The starting design was an antibody Fv modelled against a YigZ family protein from Eubacteriales, possibly one domain of it.

Target: MEYLSLGNSVEHEIVIQKSRFIGLTYQVSEEEEIFVCLEDARERYPNATHYCYGAVIGLDGLIQRFSDDGEPGGTAGMPILQVLLQKGLKNVLLVVVRYFGGIKLGAGGLVRAYSRCAAETVSKAGIVKMILSSRGTVTINYNLLGSVEHFLRQTGIIIQNIAYGERVEIQLLTNFDWDALSGKLTDLCSGNLEIKRLDSIYYHWE

Starting Fv: VH: EVQLQQSGAELVKPGASVKLSCTASGFSLTDYSVHWVKQRPEQGLEWIGRINLADGKTKYDPKFQGKATITADTSSNTAYLQLSSLTSEDTAVYYCARGPQPRYWGQGTTLTVSS VL: DIVLTQSQKFMSTSVGDRVSVTCKASQNGSWLFAWYQQKPGQSPKALIYSISYRYSGVPDRFTGSGSGTDFTLTISNVQSEDLAEYFCQQAYGLIYTFGGGTKLEIK

Backbone model:
């Protein structure tokens, strides 16, 4: 399972007719997060004229939200949302903050400004593929660490953490089949290990 | 300037209920969430929950579900924390704070539950 | 829920030193990662938001860093007024969790 999203949270500013338009990107997985992101945008850019946004939420992209926040209807929120939809992005909120510069842009000008700011902000953030990946732990005696670590690195499995206690606990992340990995680790350790599968997460591999 | 002014100290008996208040100035509850946080003597911080009037929702840490009720009154720009069925475990300082992280904190209200 | 572990409960240092307060999350959380300072008898004060951004008015000697599950608050050129307890905070599913705290003593 996979979906497209943004690789980085970024800020990007353009100036059109003395108005400042500042794009902010957020990774979101629930509609309730929109308000928290707007709180953050207000914290970073206080007293702006408008805090407009578009969001696509859920693996199926069915939750779509936007706001013009006092701009003329259809001139800000929908243009931002359309940029996200056209790029096939999911689990993304894009806020465009505007400080009015004293020169009115008209409805067509606003649509172009918000679309341009959104598109350039997406370009700056970069589009990535999020792949459903397995997390787990492997607990072994110290004498096995060298061979296990070597195997994990050779097969492209990410070692997220190594905890050194009475035994060594390795936290790992993989997009390979978990049962196959488990079997290979068991064979490598001659059964002298504990393997625990944790939750799966979406992860950008590169 | 952003300020959160909390109600005064409370001394209550076990089994009772109490309602603590937090009055915001310098921002509107329609624009920012208010969080409530508990700190027992010489202990760390425990998040209780938040209220957000813009989406009409509250959210609670599961261990405070049923214990705490967070409400707000936009006309007075005041948030409230109600605690029910008080026990000695509820003796603590209670803070309100403004989202998103939260950033701005009230001065705290000391609640003592004693028989 | 996310569990935040600050394995160092107490740290002792001297004025002018560089110290690092660590925080480990039980799983990846949201971008809502923050650091707080609480001086004796006072309310918590927000230092760092979104992992690495300082709030206005927070001295440059406070630096936040980290990714994934491992986070660090670094205090360079420690001052006597930095005597405090430091808490990390993370959110997951809009449930907020604090670390257990790290008390910093200044010799």
């Amino acid at each position: 399972m996979e979906y497209l999203s943004l690789g980085n949270s970024v800020e990007h500013e353009i100036v059109i007719q003395k108005s400042r338009f500042i794009g902010l990107t957020y990774q979101v997985s629930e509609e309730e997060e929109i308000f928290v992101c707007l709180e953050d945008a207000r914290e970073r850019y206080p007293n702006a004229t408008h805090y407009c946004y578009g969001a696509v939420i859920g693996l199926d992209g069915l939750i779509q939200r936007f706001s013009d926040d006092g701009e003329p209807g259809g001139t800000a929120g929908m243009p931002i949302l359309q940029v996200l939809l056209q790029k096939g992005l999911k689990n993304v909120l894009l806020v465009v903050v505007r400080y009015f510069g004293g020169i009115k842009l008209g409805a067509g000008g606003l649509v172009r400004a918000y679309s341009r700011c959104a598109a350039e902000t997406v370009s700056k953030a970069g589009i990535v593929k999020m792949i459903l990946s397995s997390r787990g732990t492997v607990t072994i005696n110290y004498n096995l660490l060298g061979s296990v670590e070597h195997f994990l690195r050779q097969t492209g499995i990410i070692i997220q953490n190594i905890a050194y206690g009475e035994r060594v606990e390795i936290q790992l992340l993989t997009n390979f089949d978990w049962d196959a990995l488990s079997g290979k680790l068991t064979d490598l350790c001659s059964g002298n290990l504990e393997i625990k599968r944790l939750d799966s997460i979406y992860y950008h591999w590169e | 300037e952003v300020q959160l002014q909390q109600s005064g100290a409370e001394l209550v008996k076990p089994g009772a209920s109490v309602k603590l208040s937090c009055t915001a100035s310098g921002f509107s509850l329609t624009d920012y969430s208010v969080h409530w946080v508990k700190q027992r003597p010489e202990q760390g911080l425990e998040w209780i929950g938040r209220i957000n009037l813009a989406d009409g929702k509250t959210k609670y840490d599961p261990k405070f579900q049923g214990k705490a009720t967070i409400t707000a009154d936009t006309s007075s720009n005041t948030a409230y924390l109600q605690l029910s069925s008080l026990t000695s475990e509820d003796t603590a300082v209670y803070y309100c704070a403004r989202g998103p992280q939260p950033r701005y904190w009230g001065q705290g209200t000391t609640l003592t539950v004693s028989s | 829920d996310i569990v935040l572990t600050q394995s160092q409960k107490f740290m002792s240092t001297s004025v002018g030193d560089r110290v690092s307060v660590t925080c480990k999350a039980s799983q990846n959380g949201s971008w809502l990662f923050a650091w707080y300072q609480q001086k004796p008898g006072q309310s918590p004060k927000a230092l760092i938001y979104s992992i690495s951004y300082r709030y206005s008015g927070v001295p440059d000697r406070f630096t936040g860093s980290g990714s994934g599950t491992d986070f660090t608050l670094t205090i360079s050129n420690v001052q006597s007024e930095d005597l405090a307890e430091y808490f990390c905070q993370q959110a997951y599913g809009l449930i907020y969790t604090f670390g257990g705290g790290t008390k910093l003593e200044i010799k």

Binder residues carry H: or L: for the heavy or light chain and are numbered sequentially along each; unprefixed residues are the target's. All structures and effects on binding came from computation, not experiment.

The Fv sat on an acidic helical surface. H:K57 and H:K59 formed salt bridges with E32, as H:R98 and H:R103 did with E43. L:W31 packed against Y26, C37 and D40, and L:S50 hydrogen-bonded to R44. Each mutant was built on and compared with the best design so far, the template, which only an improvement displaced.

## Mutant 1: CDR-H1

H:Y32→E replaced a tyrosine lying against E39 and R42. For this mutant, we'd expect binding to be stronger than the starting design's, and it became the template.

The glutamate sat near the like charge of E39, so local chemistry did not explain the gain. The pose shifted, however: H:K59 paired with E30, H:Q101 bonded to D40 and L:Q27 reached I201, while H:R98 left E43. The benefit probably came from this rearrangement.

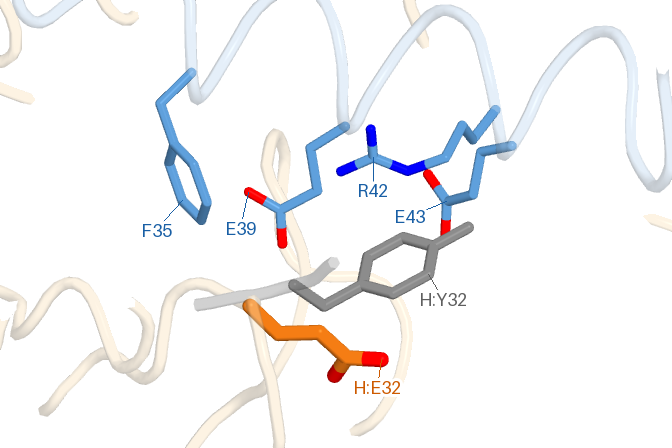
H:Y32→E near E39, R42 and E43, with the old side chain gray, the new one orange and target residues blue. Here and below, any dashes link polar atoms that lie close in one sampled model; only those that persist from model to model count as bonds in the text.

## Mutant 2: CDR-L2

L:S50→P removed a serine that now hydrogen-bonded to D40. Predicted affinity fell sharply.

Proline rested against R44, and although L:Y49 picked up D40, H:Q101 lost it. Having no donor and a constrained backbone, proline probably suited this spot beside a carboxylate poorly.

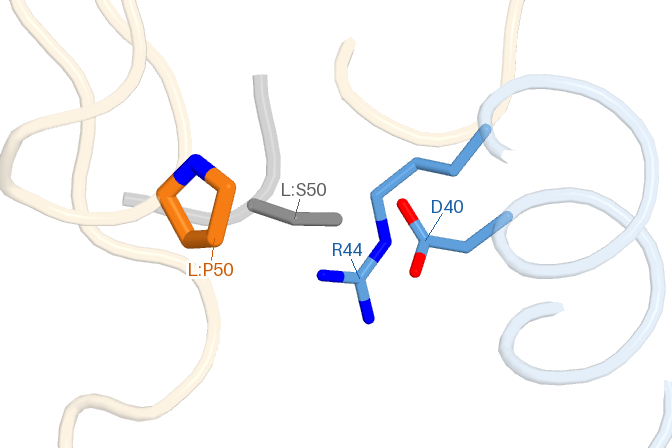
L:S50→P with D40 and R44.

## Mutant 3: CDR-H2

H:K57→H replaced a lysine salt-bridged to E32. In the model, this left the strength of the interaction about the same, so the template stayed.

Histidine packed against E32, and L:S50 gained a hydrogen bond to R44. The salt bridge seemed dispensable, as exposed ion pairs often are.

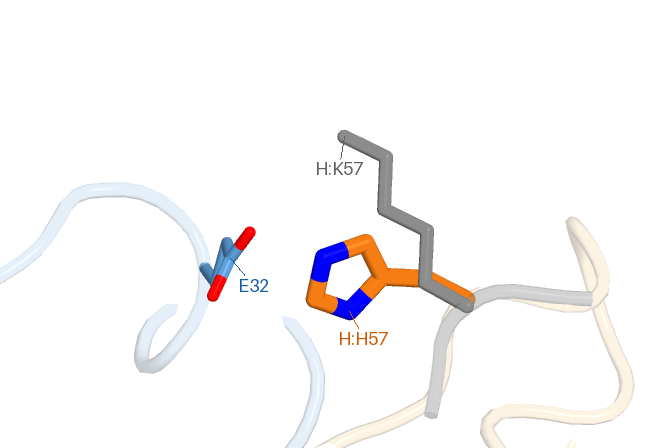
H:K57→H with E32.

## Mutant 4: CDR-L1

L:W31→N removed a tryptophan spread across L6 to S9 and T25 to Q27. The result was predicted to be an equally good binder and was not kept.

Asparagine touched only S9 and Y26, while L:Y92 gained V28. The large ring apparently contributed less than its footprint suggested.

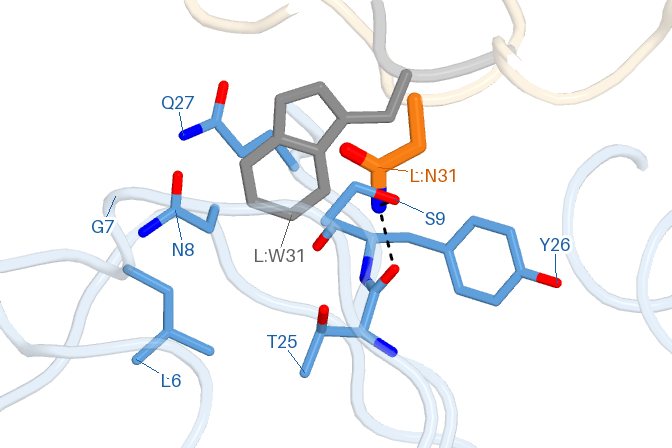
L:W31→N with L6 to S9 and T25 to Q27.

## Mutant 5: CDR-H1 and CDR-L1

H:S33→D/L:N28→Q/L:G29→N changed a serine hydrogen-bonded to E39, an asparagine against M130 and a glycine grazing Q27. We'd expect stronger binding from this mutant, which became the template.

L:Q28 packed against Y203 and H204 and hydrogen-bonded to the backbone and side chain of H204. H:D33 and L:N29 made only glancing contact. Elsewhere, L:Y49 bonded to the E43 backbone and CDR-H2 released F35. Glutamine's longer reach was a plausible cause, but no replacement was tested alone.

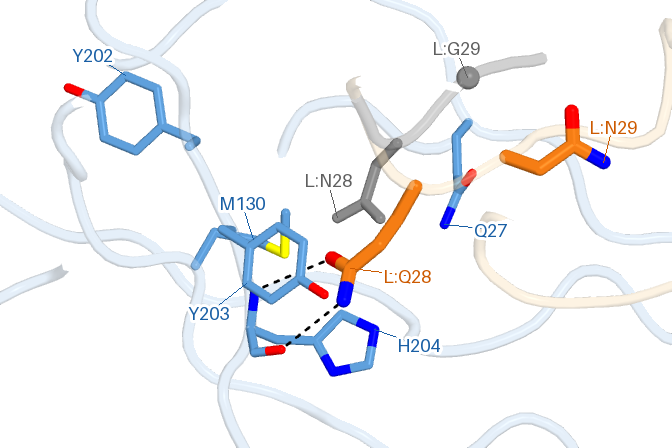
L:N28→Q/L:G29→N with Q27, M130, Y203 and H204.

## Mutant 6: CDR-L1

L:S30→P replaced a serine engaged in a backbone hydrogen bond with Q27. Computed affinity was reduced.

Proline made no lasting contact, and new ones from L:D1 to R135 and L:T5 to N161 did not compensate. Its ring may have forced an unfavorable shape on the loop.

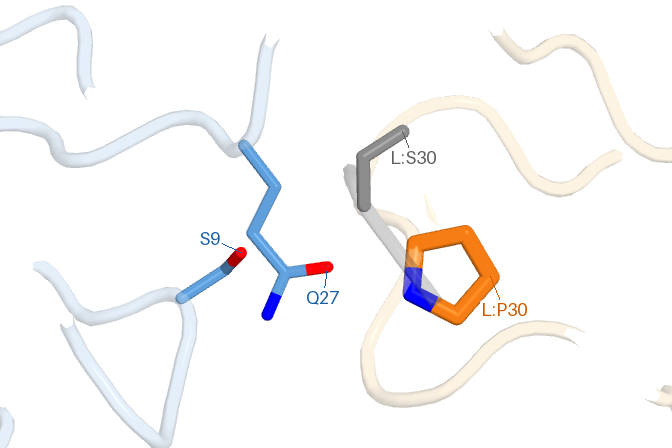
L:S30→P with S9 and Q27.

## Mutant 7: CDR-H2 and CDR-L3

H:K57→I/L:G93→N changed the lysine paired with E32 and a glycine with a backbone hydrogen bond to E33. This was predicted to weaken the interaction greatly.

Both new residues merely brushed the target, and L:Y92 lost V28. Since H:K57 had tolerated histidine, suspicion fell on the glycine's replacement, which may have hindered close approach to E33, though isoleucine could have contributed.

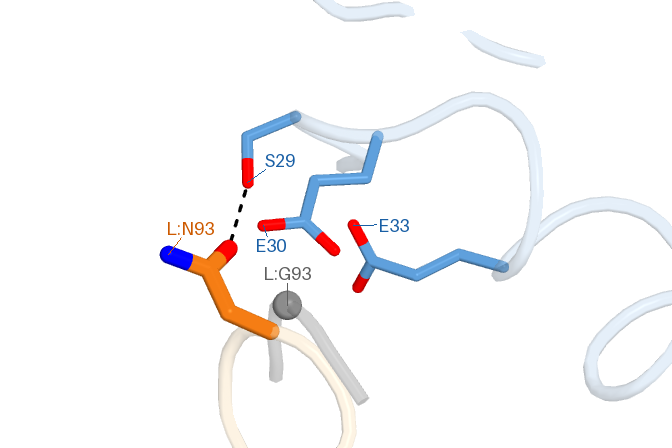
L:G93→N with S29, E30 and E33.

## Mutant 8: CDR-H1, CDR-L1 and CDR-L2

In H:D33→P/L:W31→V/L:Y53→L, the aspartate had skimmed F35 and V36, and the tryptophan had covered S9 to E11, Y26 and R44. The tyrosine had bonded to E11 and packed against R44. The modelled result was a much weaker binder.

Proline made no stable contact, valine kept only Y26, and leucine only R44. H:R103 and L:Y49 lost their bonds to E43. Removing the hydroxyl that served E11 may have mattered, but the effects could not be separated.

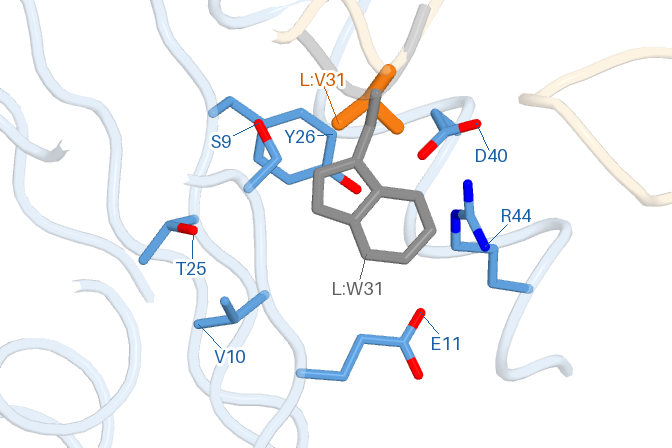
L:W31→V with S9 to E11, Y26 and R44.

## Mutant 9: CDR-L2

L:Y55→R replaced a tyrosine at the fringe of E43. We'd expect binding on par with the template's, so it was not carried forward.

Arginine formed a salt bridge with E43, but H:R103 lost its own. One partner had apparently just displaced another.

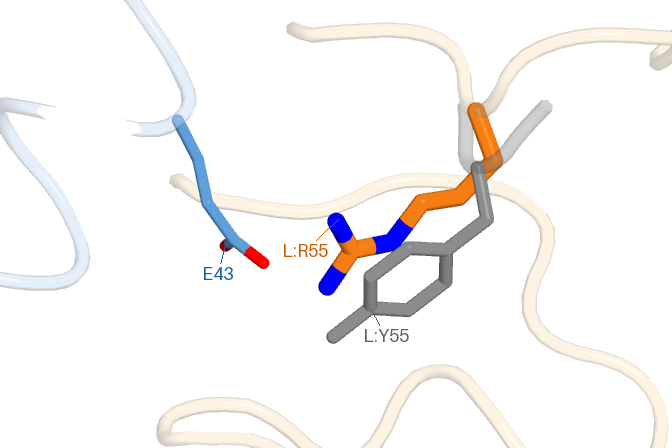
L:Y55→R with E43.

## Mutant 10: CDR-H2, CDR-L1 and CDR-L2

H:K57→L/L:Q28→N/L:Y53→N changed the partner of E32, the glutamine holding Y203 and H204, and the tyrosine spanning E11 and R44. Predicted affinity was greatly reduced.

Leucine packed against E32. L:N28 kept a bond to H204 but lost the packing and backbone bond, while L:N53 missed E11 and scarcely reached R44. H:R103 also left E43. The asparagines were probably too short, though neither was isolated.

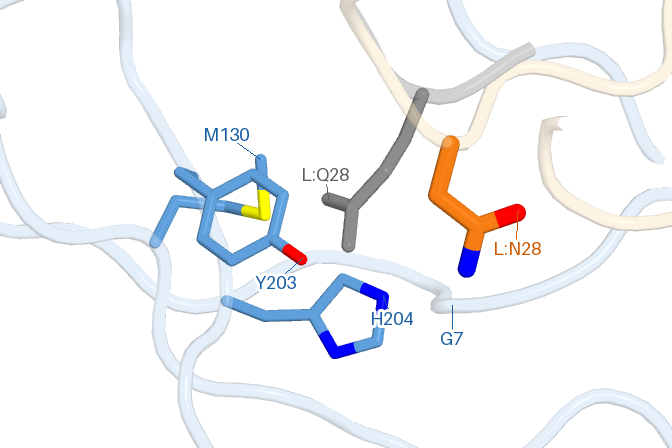
L:Q28→N with M130, Y203 and H204.

## Mutant 11: CDR-H2 and CDR-L1

H:K57→H/L:Q28→V/L:S30→Q altered the residues bonded to E32, H204 and Q27, respectively. The interaction was computed to be far weaker.

No reliable pose emerged, so contacts could not explain the loss. The histidine had been neutral earlier, pointing tentatively to CDR-L1, where valine could not reproduce glutamine's side-chain hydrogen bonding.

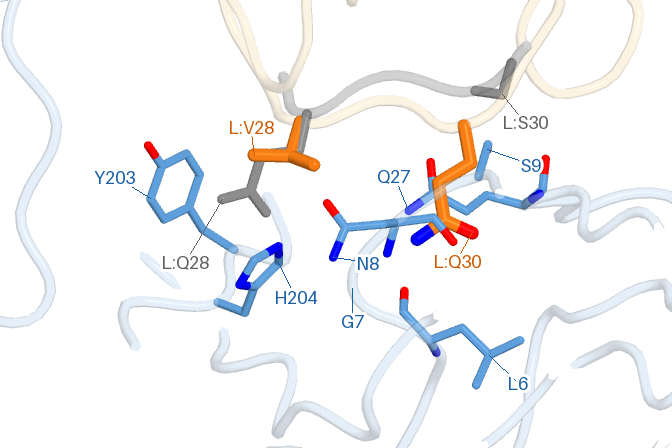
L:Q28→V/L:S30→Q laid onto the template's pose, with Q27, Y203 and H204.

## Mutant 12: CDR-L1 and CDR-L2

L:S30→V/L:Y55→T changed the serine bonded to Q27 and the tyrosine bordering E43. This gave a binder predicted to be about as good, and the template stayed.

Neither new residue held the target, but L:N29 settled against Q27 and L:W31 gained L6 and N8. The bond to Q27 thus looked expendable, suggesting that proline's cost in mutant 6 was conformational.

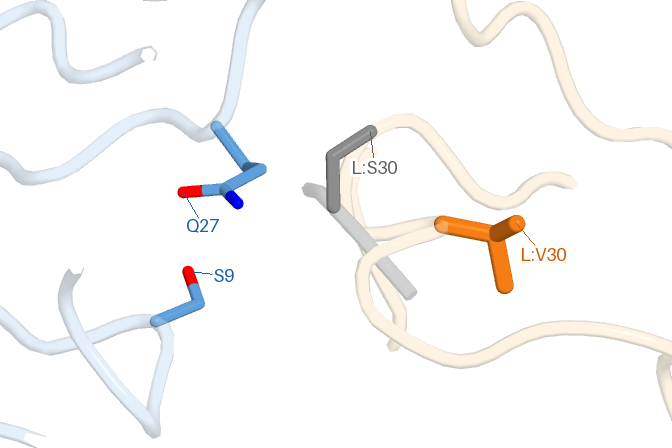
L:S30→V with S9 and Q27.

## Mutant 13: CDR-L1

L:N29→I/L:W31→S replaced the asparagine grazing Q27 and the tryptophan over S9 to E11, Y26 and R44. We'd expect much weaker binding than the template's.

The complex could not be modelled with confidence, leaving no contacts to interpret. Since L:W31 had tolerated a small polar residue before, the branched isoleucine, alone or in combination, may have disturbed the loop.

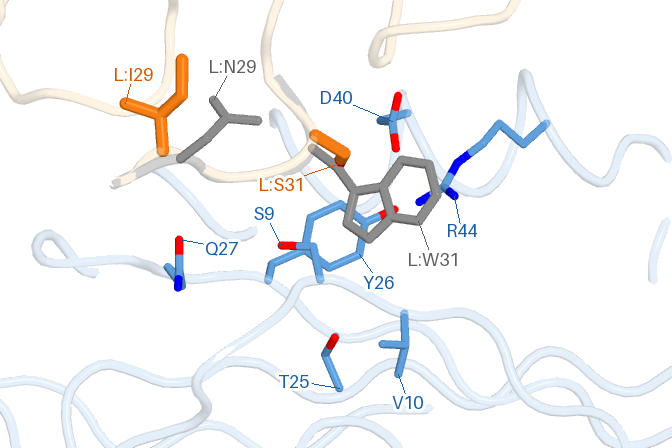
L:N29→I/L:W31→S laid onto the template's pose, with S9, Y26, Q27 and R44.

## Mutant 14: CDR-H3, CDR-L1 and light framework

H:P100→Y/L:S30→T/L:Y49→R changed a proline against V36 and E39, the serine bonded to Q27, and a tyrosine that packed against E43 and R44 and bonded to the E43 backbone. Modelled affinity declined.

H:Y100 covered V36, E39, D40 and E43 and hydrogen-bonded to D40, while threonine made no steady contact. L:R49 paired with E43, but the backbone bond, the R44 packing and the H:R103 salt bridge disappeared. As in mutant 9, an added arginine seemed to compete for E43.

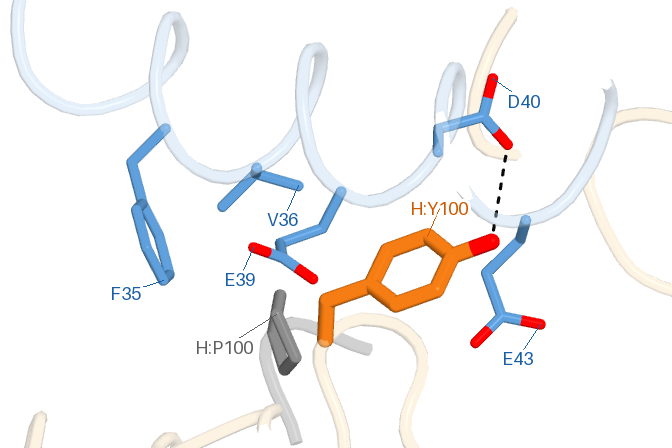
H:P100→Y with V36, E39, D40 and E43.

## Mutant 15: CDR-L2 and CDR-L3

L:S50→T/L:Y53→F/L:Y92→G changed the hydrogen-bond partners of D40 and E11, and a tyrosine lying along Q27 to S29. The prediction was a greatly weakened interaction.

Threonine kept the D40 bond, phenylalanine packed against E11 and R44 without bonding, and glycine barely reached E33. The missing hydroxyl and the lost L:Y92 ring were both plausible causes.

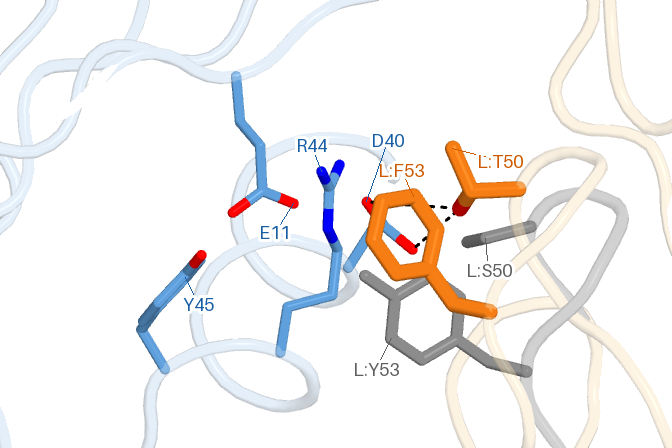
L:S50→T/L:Y53→F with E11, D40 and R44.

## Mutant 16: CDR-H3 and CDR-L1

H:P100→Y/L:W31→S replaced the proline against V36 and E39 and the tryptophan over S9 to E11, Y26 and R44. This gave a stronger predicted binder, which became the template.

H:Y100 again covered V36, E39, D40 and E43 and bonded to D40, this time with the H:R103 salt bridge intact. Serine kept only Y26, while L:Y53 gained packing against E11 and L:L94 against V36. The tyrosine plausibly helped, but each replacement had also appeared in a poorer mutant, so the gain belonged to the pair in this setting.

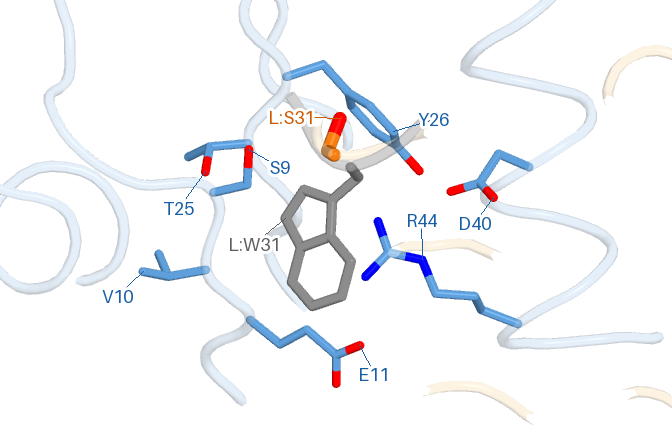
L:W31→S with S9 to E11, Y26 and R44.

## What the target wanted

Mutant 16 was the best design, with a confidently modelled interface and far stronger predicted binding than the start. It carried H:Y32→E/H:S33→D/H:P100→Y/L:N28→Q/L:G29→N/L:W31→S.

Final Fv: VH: EVQLQQSGAELVKPGASVKLSCTASGFSLTDEDVHWVKQRPEQGLEWIGRINLADGKTKYDPKFQGKATITADTSSNTAYLQLSSLTSEDTAVYYCARGYQPRYWGQGTTLTVSS VL: DIVLTQSQKFMSTSVGDRVSVTCKASQQNSSLFAWYQQKPGQSPKALIYSISYRYSGVPDRFTGSGSGTDFTLTISNVQSEDLAEYFCQQAYGLIYTFGGGTKLEIK

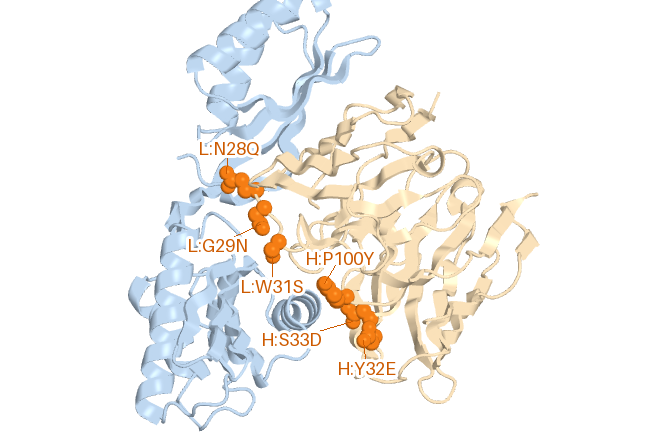
The final complex, with the target pale blue, the binder pale orange and the changed side chains as orange spheres.

The predictions favored side chains that both packed and hydrogen-bonded: tyrosines at H:100 for D40, L:49 for E43 and L:53 for E11, and glutamine at L:28 for H204. They also favored keeping a small hydroxyl at L:50 beside D40, H:R103 paired with E43, an aromatic ring at L:92 and glycine at L:93 against E33. Much of this evidence came from combined replacements, so individual assignments remained tentative.

L:31 did not need bulk, and H:57 and L:55 tolerated some change. The predictions argued against proline at L:30 or L:50 and, less directly, against shortening L:28 or removing the hydroxyl at L:53. Although the surface was acidic, extra arginines near E43 brought no predicted gain.